The target was a carrier domain-containing protein from Hyphomicrobiales.

Target sequence: MSQAVAASVADRTMGLAYAIAARHAIKPKFDQADALVDVGLSSLDLVNLMVAVEAEFDIMIPPASLTPKNFYSIETIARMVESVRGPNA

Starting nanobody sequence, numbered sequentially: QLQLVESGGGLVQAGGSMRLSCAASGSVINTLMGWHRQAPGKQRELVAAIIGELIAYDDSVKGRFTISRDNTKNTVYLQMNSLKVEDTAVYYCARYDRRENRFRYWGQGTQVTVSS

This is the structural model for those sequences.
């Protein structure tokens, strides 16, 4: 647990994205700023990523934050997650 | 108790179109709603989903199916175009329960049969 606390929200979110991509037997090459739709993840993968993020960080993302802008990249997801975590921190 | 009622299914020739409706007894605007399908002898699969402004499709239906929502009628739709025999299945409307992390609430399903 203590070592896992050192991993950033972006790093943990990246891990979730790779786990979803592995279901396709594809290991996409991308960085945290890349548009997720361009890296090989389907729109359904992005909804699965949203659900995985809620479970990973123990949050419920407000509907106003469930937008293509916030789910553009790992970086934007991480920023959104950091802003949401307040009620449970 | 949340209820989901599908309608609009039936028999259609390949290349045709069909629109499915899912009437919910409660609000659909703040929930993850999905259309799943199950062909004979196959596992149930999620084919389209909507929550907030996010809309998603399985690759097998992308470009042919469109999910939409009418928040004033608490209804979710699936417009299916360019139908293929492979789309033959029972189609289910479902609502995700984010506390239980699964699709928890299901309609009884509507049969879609695509003939060649």

All structures and binding effects described here were computed rather than observed.

## Variant 1: R98N

The substitution modeled here was R98N, and it appeared to impair binding. In the starting design, R98 of CDR3 formed a salt bridge with target E54, lay against target M60 and hydrogen-bonded to the backbone of target I61. Asparagine kept only a glancing contact with E54, probably because it lacked both the reach and the positive charge of arginine. The starting design remained the parent.

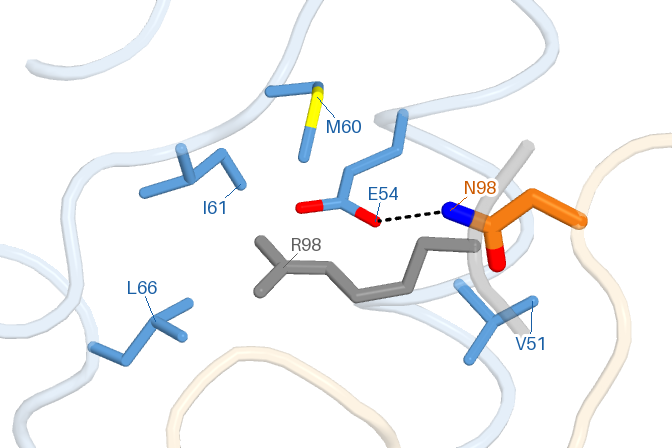
R98N is shown with target V51, E54, M60, I61 and L66, with the old side chain in gray, the new one in orange and target residues in blue. Each close-up shows one of several predicted models, with close polar atoms joined by dashes; only those that persist from model to model count as bonds in the text.

## Variant 2: N30F

With N30F, the binder was predicted to hold the target about as firmly as the parent did. Asparagine and phenylalanine both rested against target P63 from this CDR1 position. An aromatic ring can pair well with proline, but this one found no additional partner, and N30 was retained.

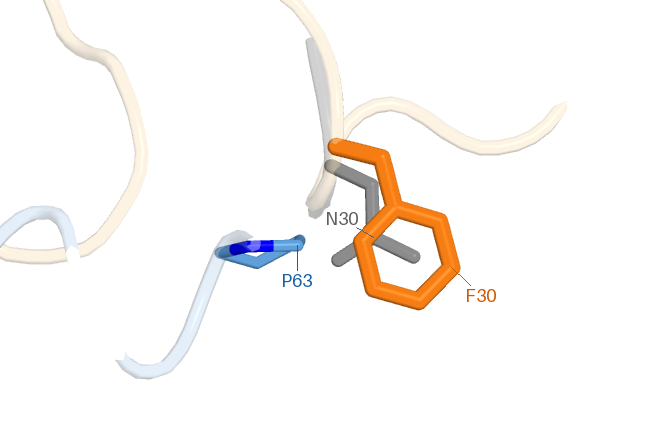
N30F is shown beside target P63.

## Variant 3: G52V

With G52V, the predicted affinity rose. Glycine in CDR2 had only grazed target P63 and L66, whereas valine packed against both. The backbone hydrogen bond between binder E53 and target L66 was lost, so the added nonpolar contact apparently outweighed that cost. This variant became the parent.

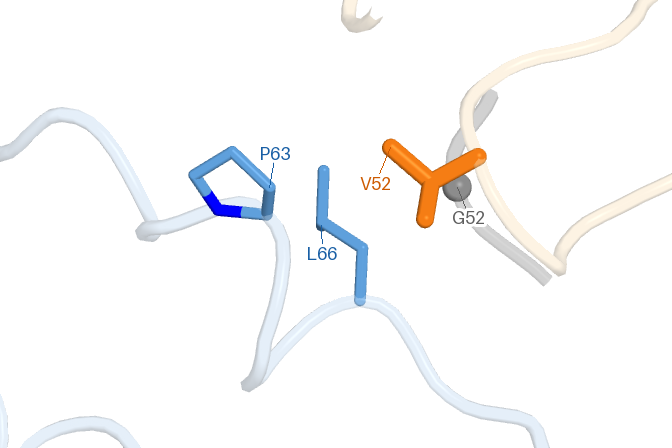
G52V is shown with target P63 and L66.

## Variant 4: Y96F

The bottom line on Y96F was essentially unchanged binding in the prediction. Either ring at this CDR3 position sat against target V51, which suggested that the tyrosine hydroxyl added little to this hydrophobic contact. The parent kept Y96.

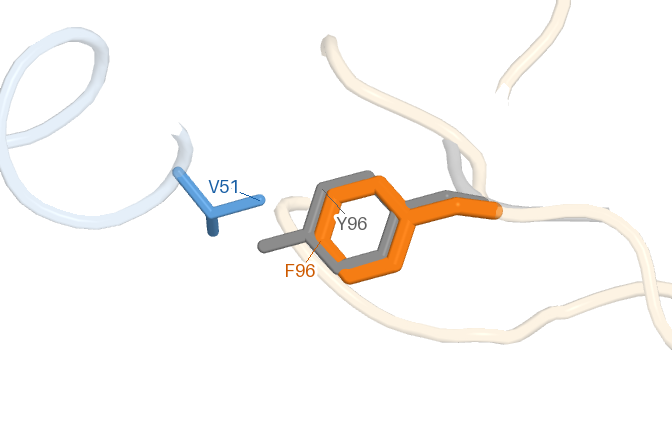
Y96F is shown next to target V51.

## Variant 5: F103W

When F103W was modeled, it appeared to enhance binding. Neither residue at this CDR3 position made a consistent contact with the target, so the contacts did not explain the gain. The larger ring might have helped support the loop, but that was conjecture. W103 was carried forward alongside V52.

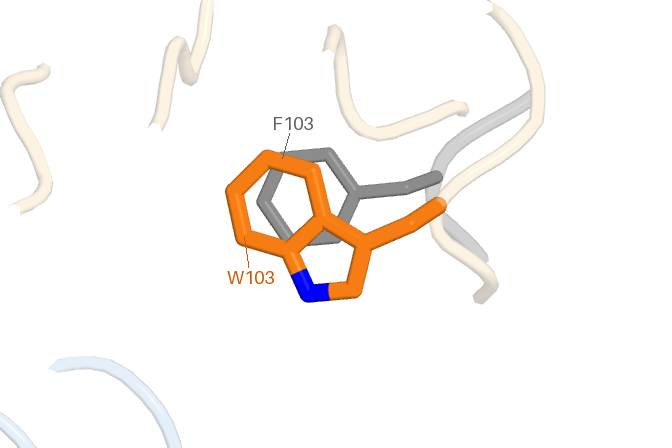
F103W is shown with no target residue close enough to be drawn.

## Variant 6: E53F

With E53F, the binder was predicted to hold the target less firmly. In the parent, E53 of CDR2 lightly touched target L66, T67 and P68, while phenylalanine brushed only L66. These marginal contacts explained little, although a hydrophobic ring with nowhere to bury itself may have suited the position less well than a charged side chain. E53 stayed.

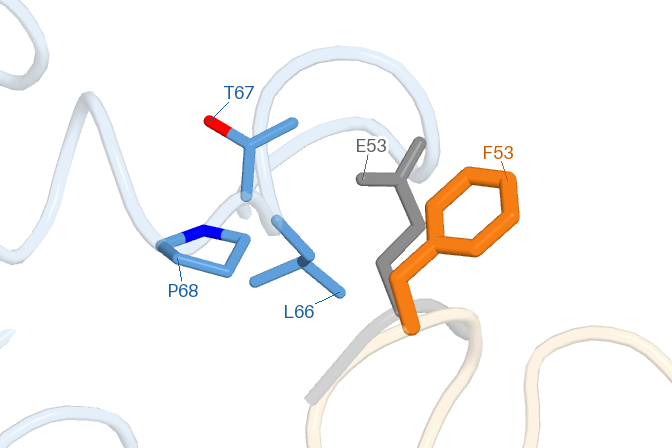
E53F is shown with target L66, T67 and P68.

## Variant 7: R98W

With R98W, the predicted affinity fell sharply. The variant could not be placed reliably on the target, so no contacts could be assigned to the tryptophan. A neutral, bulky ring could not have reproduced arginine's salt bridge with target E54, and it may also have fitted poorly beside target M60 and I61. The substitution was dropped.

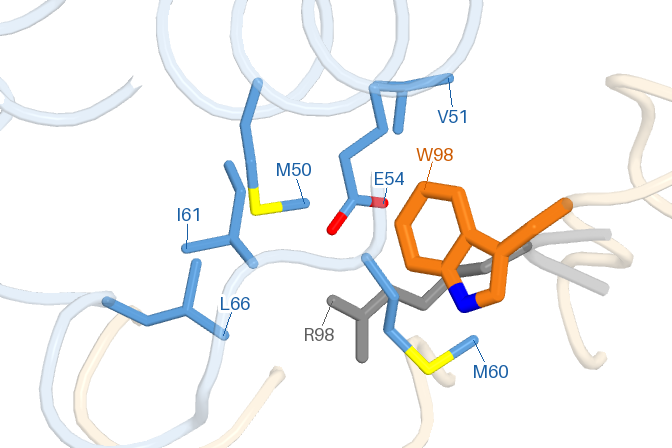
R98W is shown with target M50, V51, E54, M60, I61 and L66.

## Variant 8: A56G

For A56G, the computed result was improved binding. Alanine in CDR2 had packed against target S43, L44 and V47, which glycine only skimmed. In exchange, binder Y57 gained a backbone-to-backbone hydrogen bond with target L44, and binder L54 gained contact with target M50. Removing the methyl group probably let this stretch of backbone settle more closely against the target helix. G56 joined V52 and W103 in the parent.

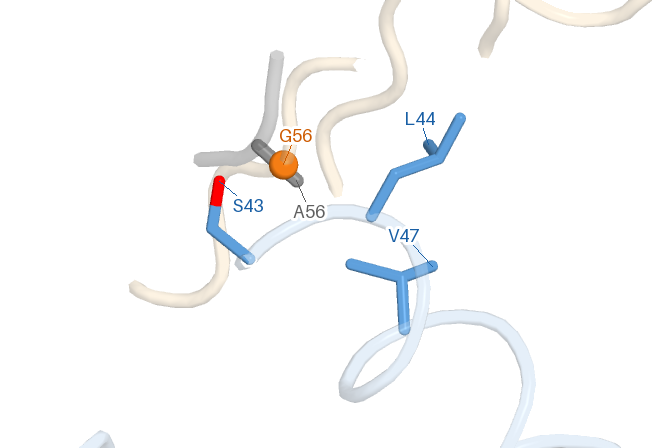
A56G is shown with target S43, L44 and V47.

## Variant 9: G56F

The modeled substitution G56F appeared to impair binding severely. Phenylalanine pressed against target S43, L46 and V47, making more local contact than glycine had. However, binder L32 lost target V47, binder L54 lost target M50, and the backbone hydrogen bond between binder Y57 and target L44 disappeared. The ring seemed to wedge the surfaces apart, consistent with even alanine having fared worse than glycine. G56 was retained.

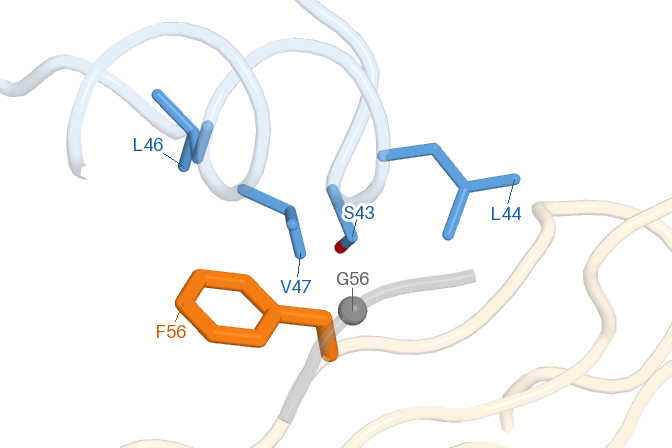
G56F is shown with target S43, L44, L46 and V47.

## Variant 10: V52A

With V52A, the binder held the target about as firmly in the prediction. Alanine still packed against target P63 and L66, as valine had. A methyl group therefore seemed sufficient to supply the contact that glycine had lacked. The parent kept V52.

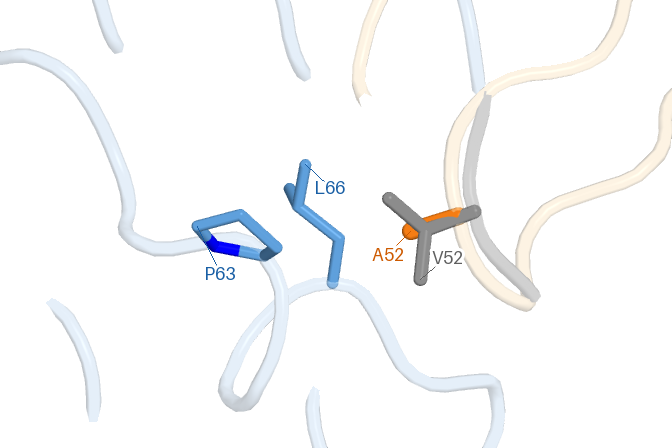
V52A is shown beside target P63 and L66.

## Variant 11: Y57I

With Y57I, the expected affinity stayed about where it was. Isoleucine preserved this CDR2 residue's backbone hydrogen bond to target S43 but lost the one with target L44, while binder D58 came to rest against L44. The loss and gain may have offset each other, and the tyrosine ring itself appeared dispensable. The substitution was not carried forward.

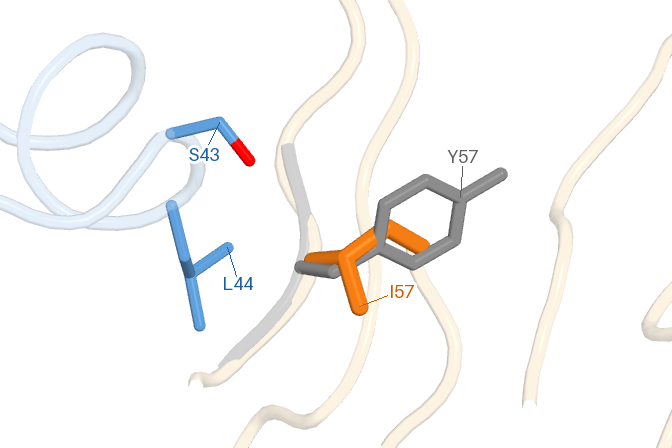
Y57I is shown with target S43 and L44.

## Variant 12: R99Q

The bottom line on R99Q was no appreciable change in predicted binding. Both arginine and glutamine at this CDR3 position made only faint contact with target M60. Unlike neighboring R98, R99 had no salt bridge with the target to lose, which probably made its charge expendable. R99 remained in the parent.

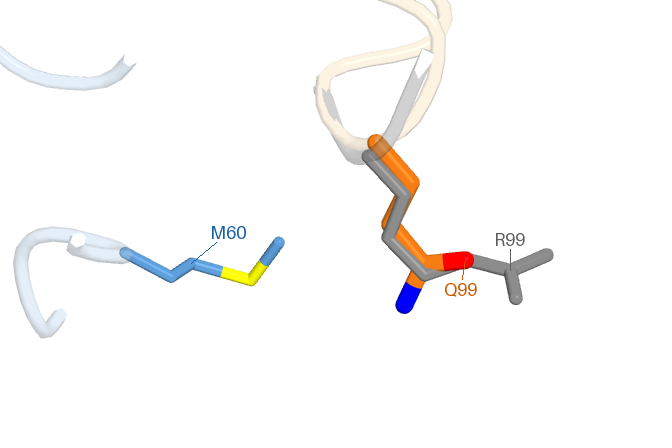
R99Q is shown near target M60.

## Variant 13: L54Y

As modeled, L54Y appeared to weaken binding. Leucine in CDR2 had nestled among target M50, L66, T67, P68 and F71, a largely hydrophobic patch. Tyrosine retained L66, T67 and F71 and added a hydrogen bond to the T67 backbone, but no longer packed against M50 or P68. The flat ring probably matched this surface less well than branched leucine, at a cost the new bond did not repay. L54 was kept.

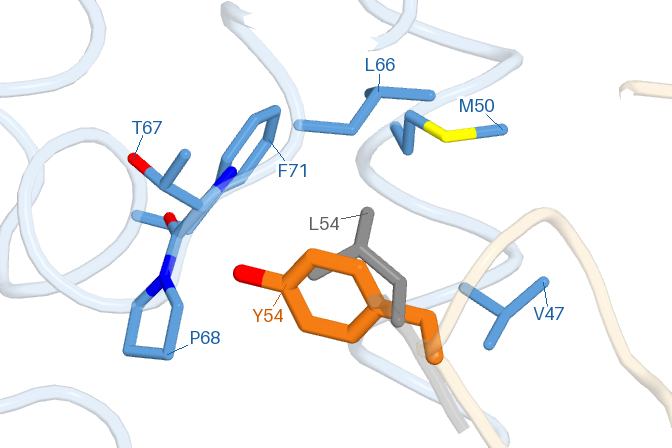
L54Y is shown with target V47, M50, L66, T67, P68 and F71.

## Variant 14: N101S

With N101S, the binder was expected to hold the target about as firmly as before. Asparagine at this CDR3 position scarcely reached target A55, and the same was true of serine. There was apparently little interaction to lose by shortening the side chain, and the parent was unchanged.

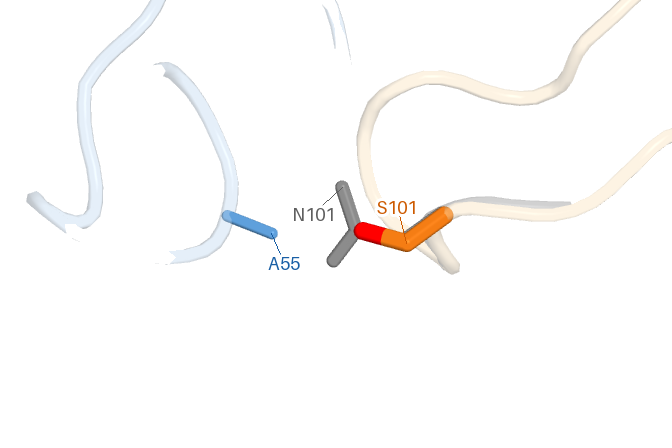
N101S is shown near target A55.

## Variant 15: N101Y

With N101Y, the computed affinity remained roughly level. Tyrosine turned the slight contact with target A55 into closer packing and formed a hydrogen bond to target D58. The contacts did not explain the lack of benefit, though a hydrogen bond at an interface edge often gains little over bonding to water. N101 was retained.

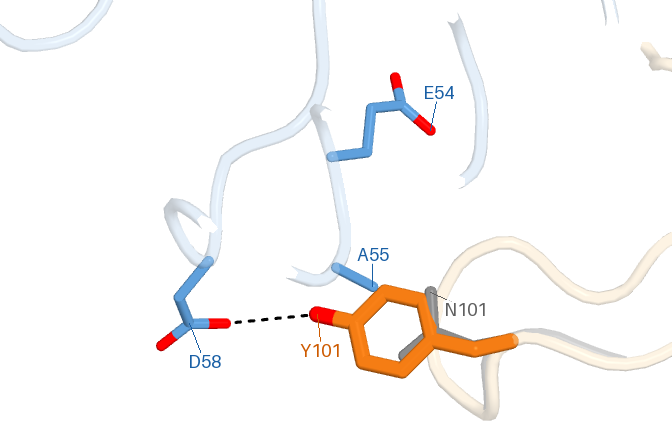
N101Y is shown with target E54, A55 and D58.

## Variant 16: R98Y

For R98Y, the prediction was poorer binding. Tyrosine lay against target E54, but the salt bridge was gone, as were the contact with target M60 and the hydrogen bond to the target I61 backbone. Taken with the asparagine and tryptophan variants, this suggested that size alone could not replace arginine's charge and flexible reach. R98 stayed.

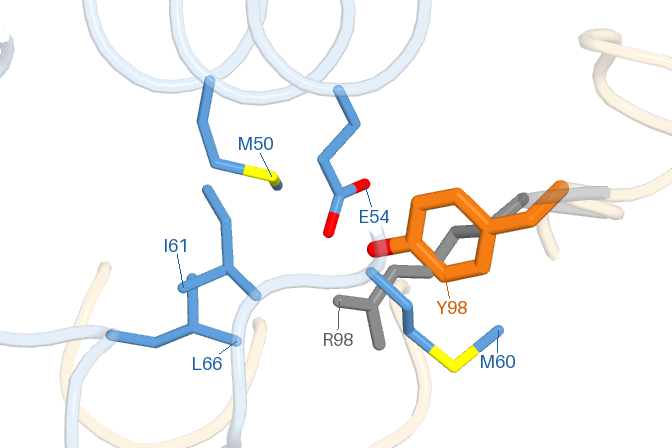
R98Y is shown with target M50, E54, M60, I61 and L66.

## Variant 17: V52I

The substitution modeled here was V52I, and it appeared to leave binding largely unaffected. Isoleucine met target P63 and L66, just as valine and alanine had. The patch seemed to accept a range of aliphatic side chains without rewarding extra bulk, and V52 was kept.

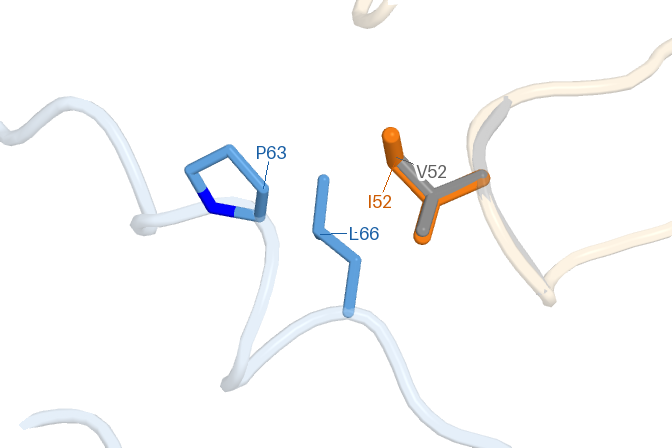
V52I is shown with target P63 and L66.

## The resulting design

The best design overall was variant 8, which carried G52V+A56G+F103W. It was predicted to bind far better than the starting design, and its interface was modeled with confidence.

Final sequence: QLQLVESGGGLVQAGGSMRLSCAASGSVINTLMGWHRQAPGKQRELVAAIIVELIGYDDSVKGRFTISRDNTKNTVYLQMNSLKVEDTAVYYCARYDRRENRWRYWGQGTQVTVSS

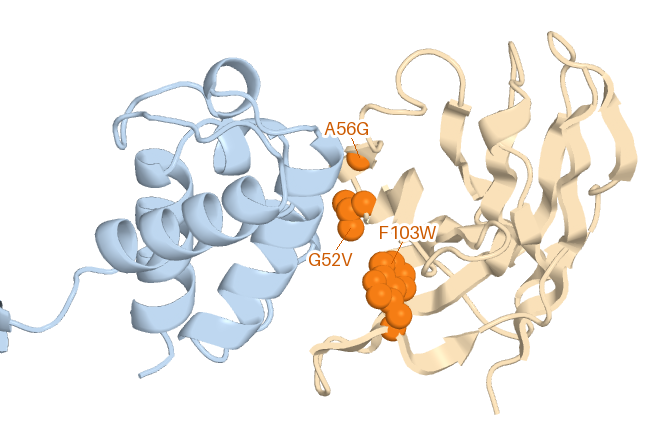
The whole final complex is shown with the target in pale blue, the binder in pale orange and the side chains that differ from the start as orange spheres.

## What the target wanted from a binder

The predictions favored an interface built around hydrophobic CDR2 packing and a charged CDR3 anchor. Binder I51, V52 and L54 together covered target M50, P63, L66, T67, P68 and F71. Leucine was preferred to tyrosine at binder position 54. At position 52, valine improved on glycine, and alanine or isoleucine served about as well as valine. The anchor was binder R98, which engaged target E54, M60 and I61 and outperformed every replacement tried.

At binder position 56, the predictions favored glycine, apparently because it let the neighboring Y57 backbone bond with target L44 as well as S43. Binder L32 and framework L46 added nonpolar contacts with target V47 and L44, respectively, but like I51 they were never varied. Either tyrosine or phenylalanine at binder position 96 suited target V51. Tryptophan was favored over phenylalanine at binder position 103, despite making no stable contact with the target.

The predictions argued against replacing binder R98, placing bulk at position 56, or introducing the aromatic rings tried at positions 53 and 54. Binder positions 30, 57, 99 and 101 tolerated the substitutions tested but gained nothing from them. Added local contact was thus an unreliable guide to predicted binding, particularly when it came at the expense of packing and backbone bonds elsewhere.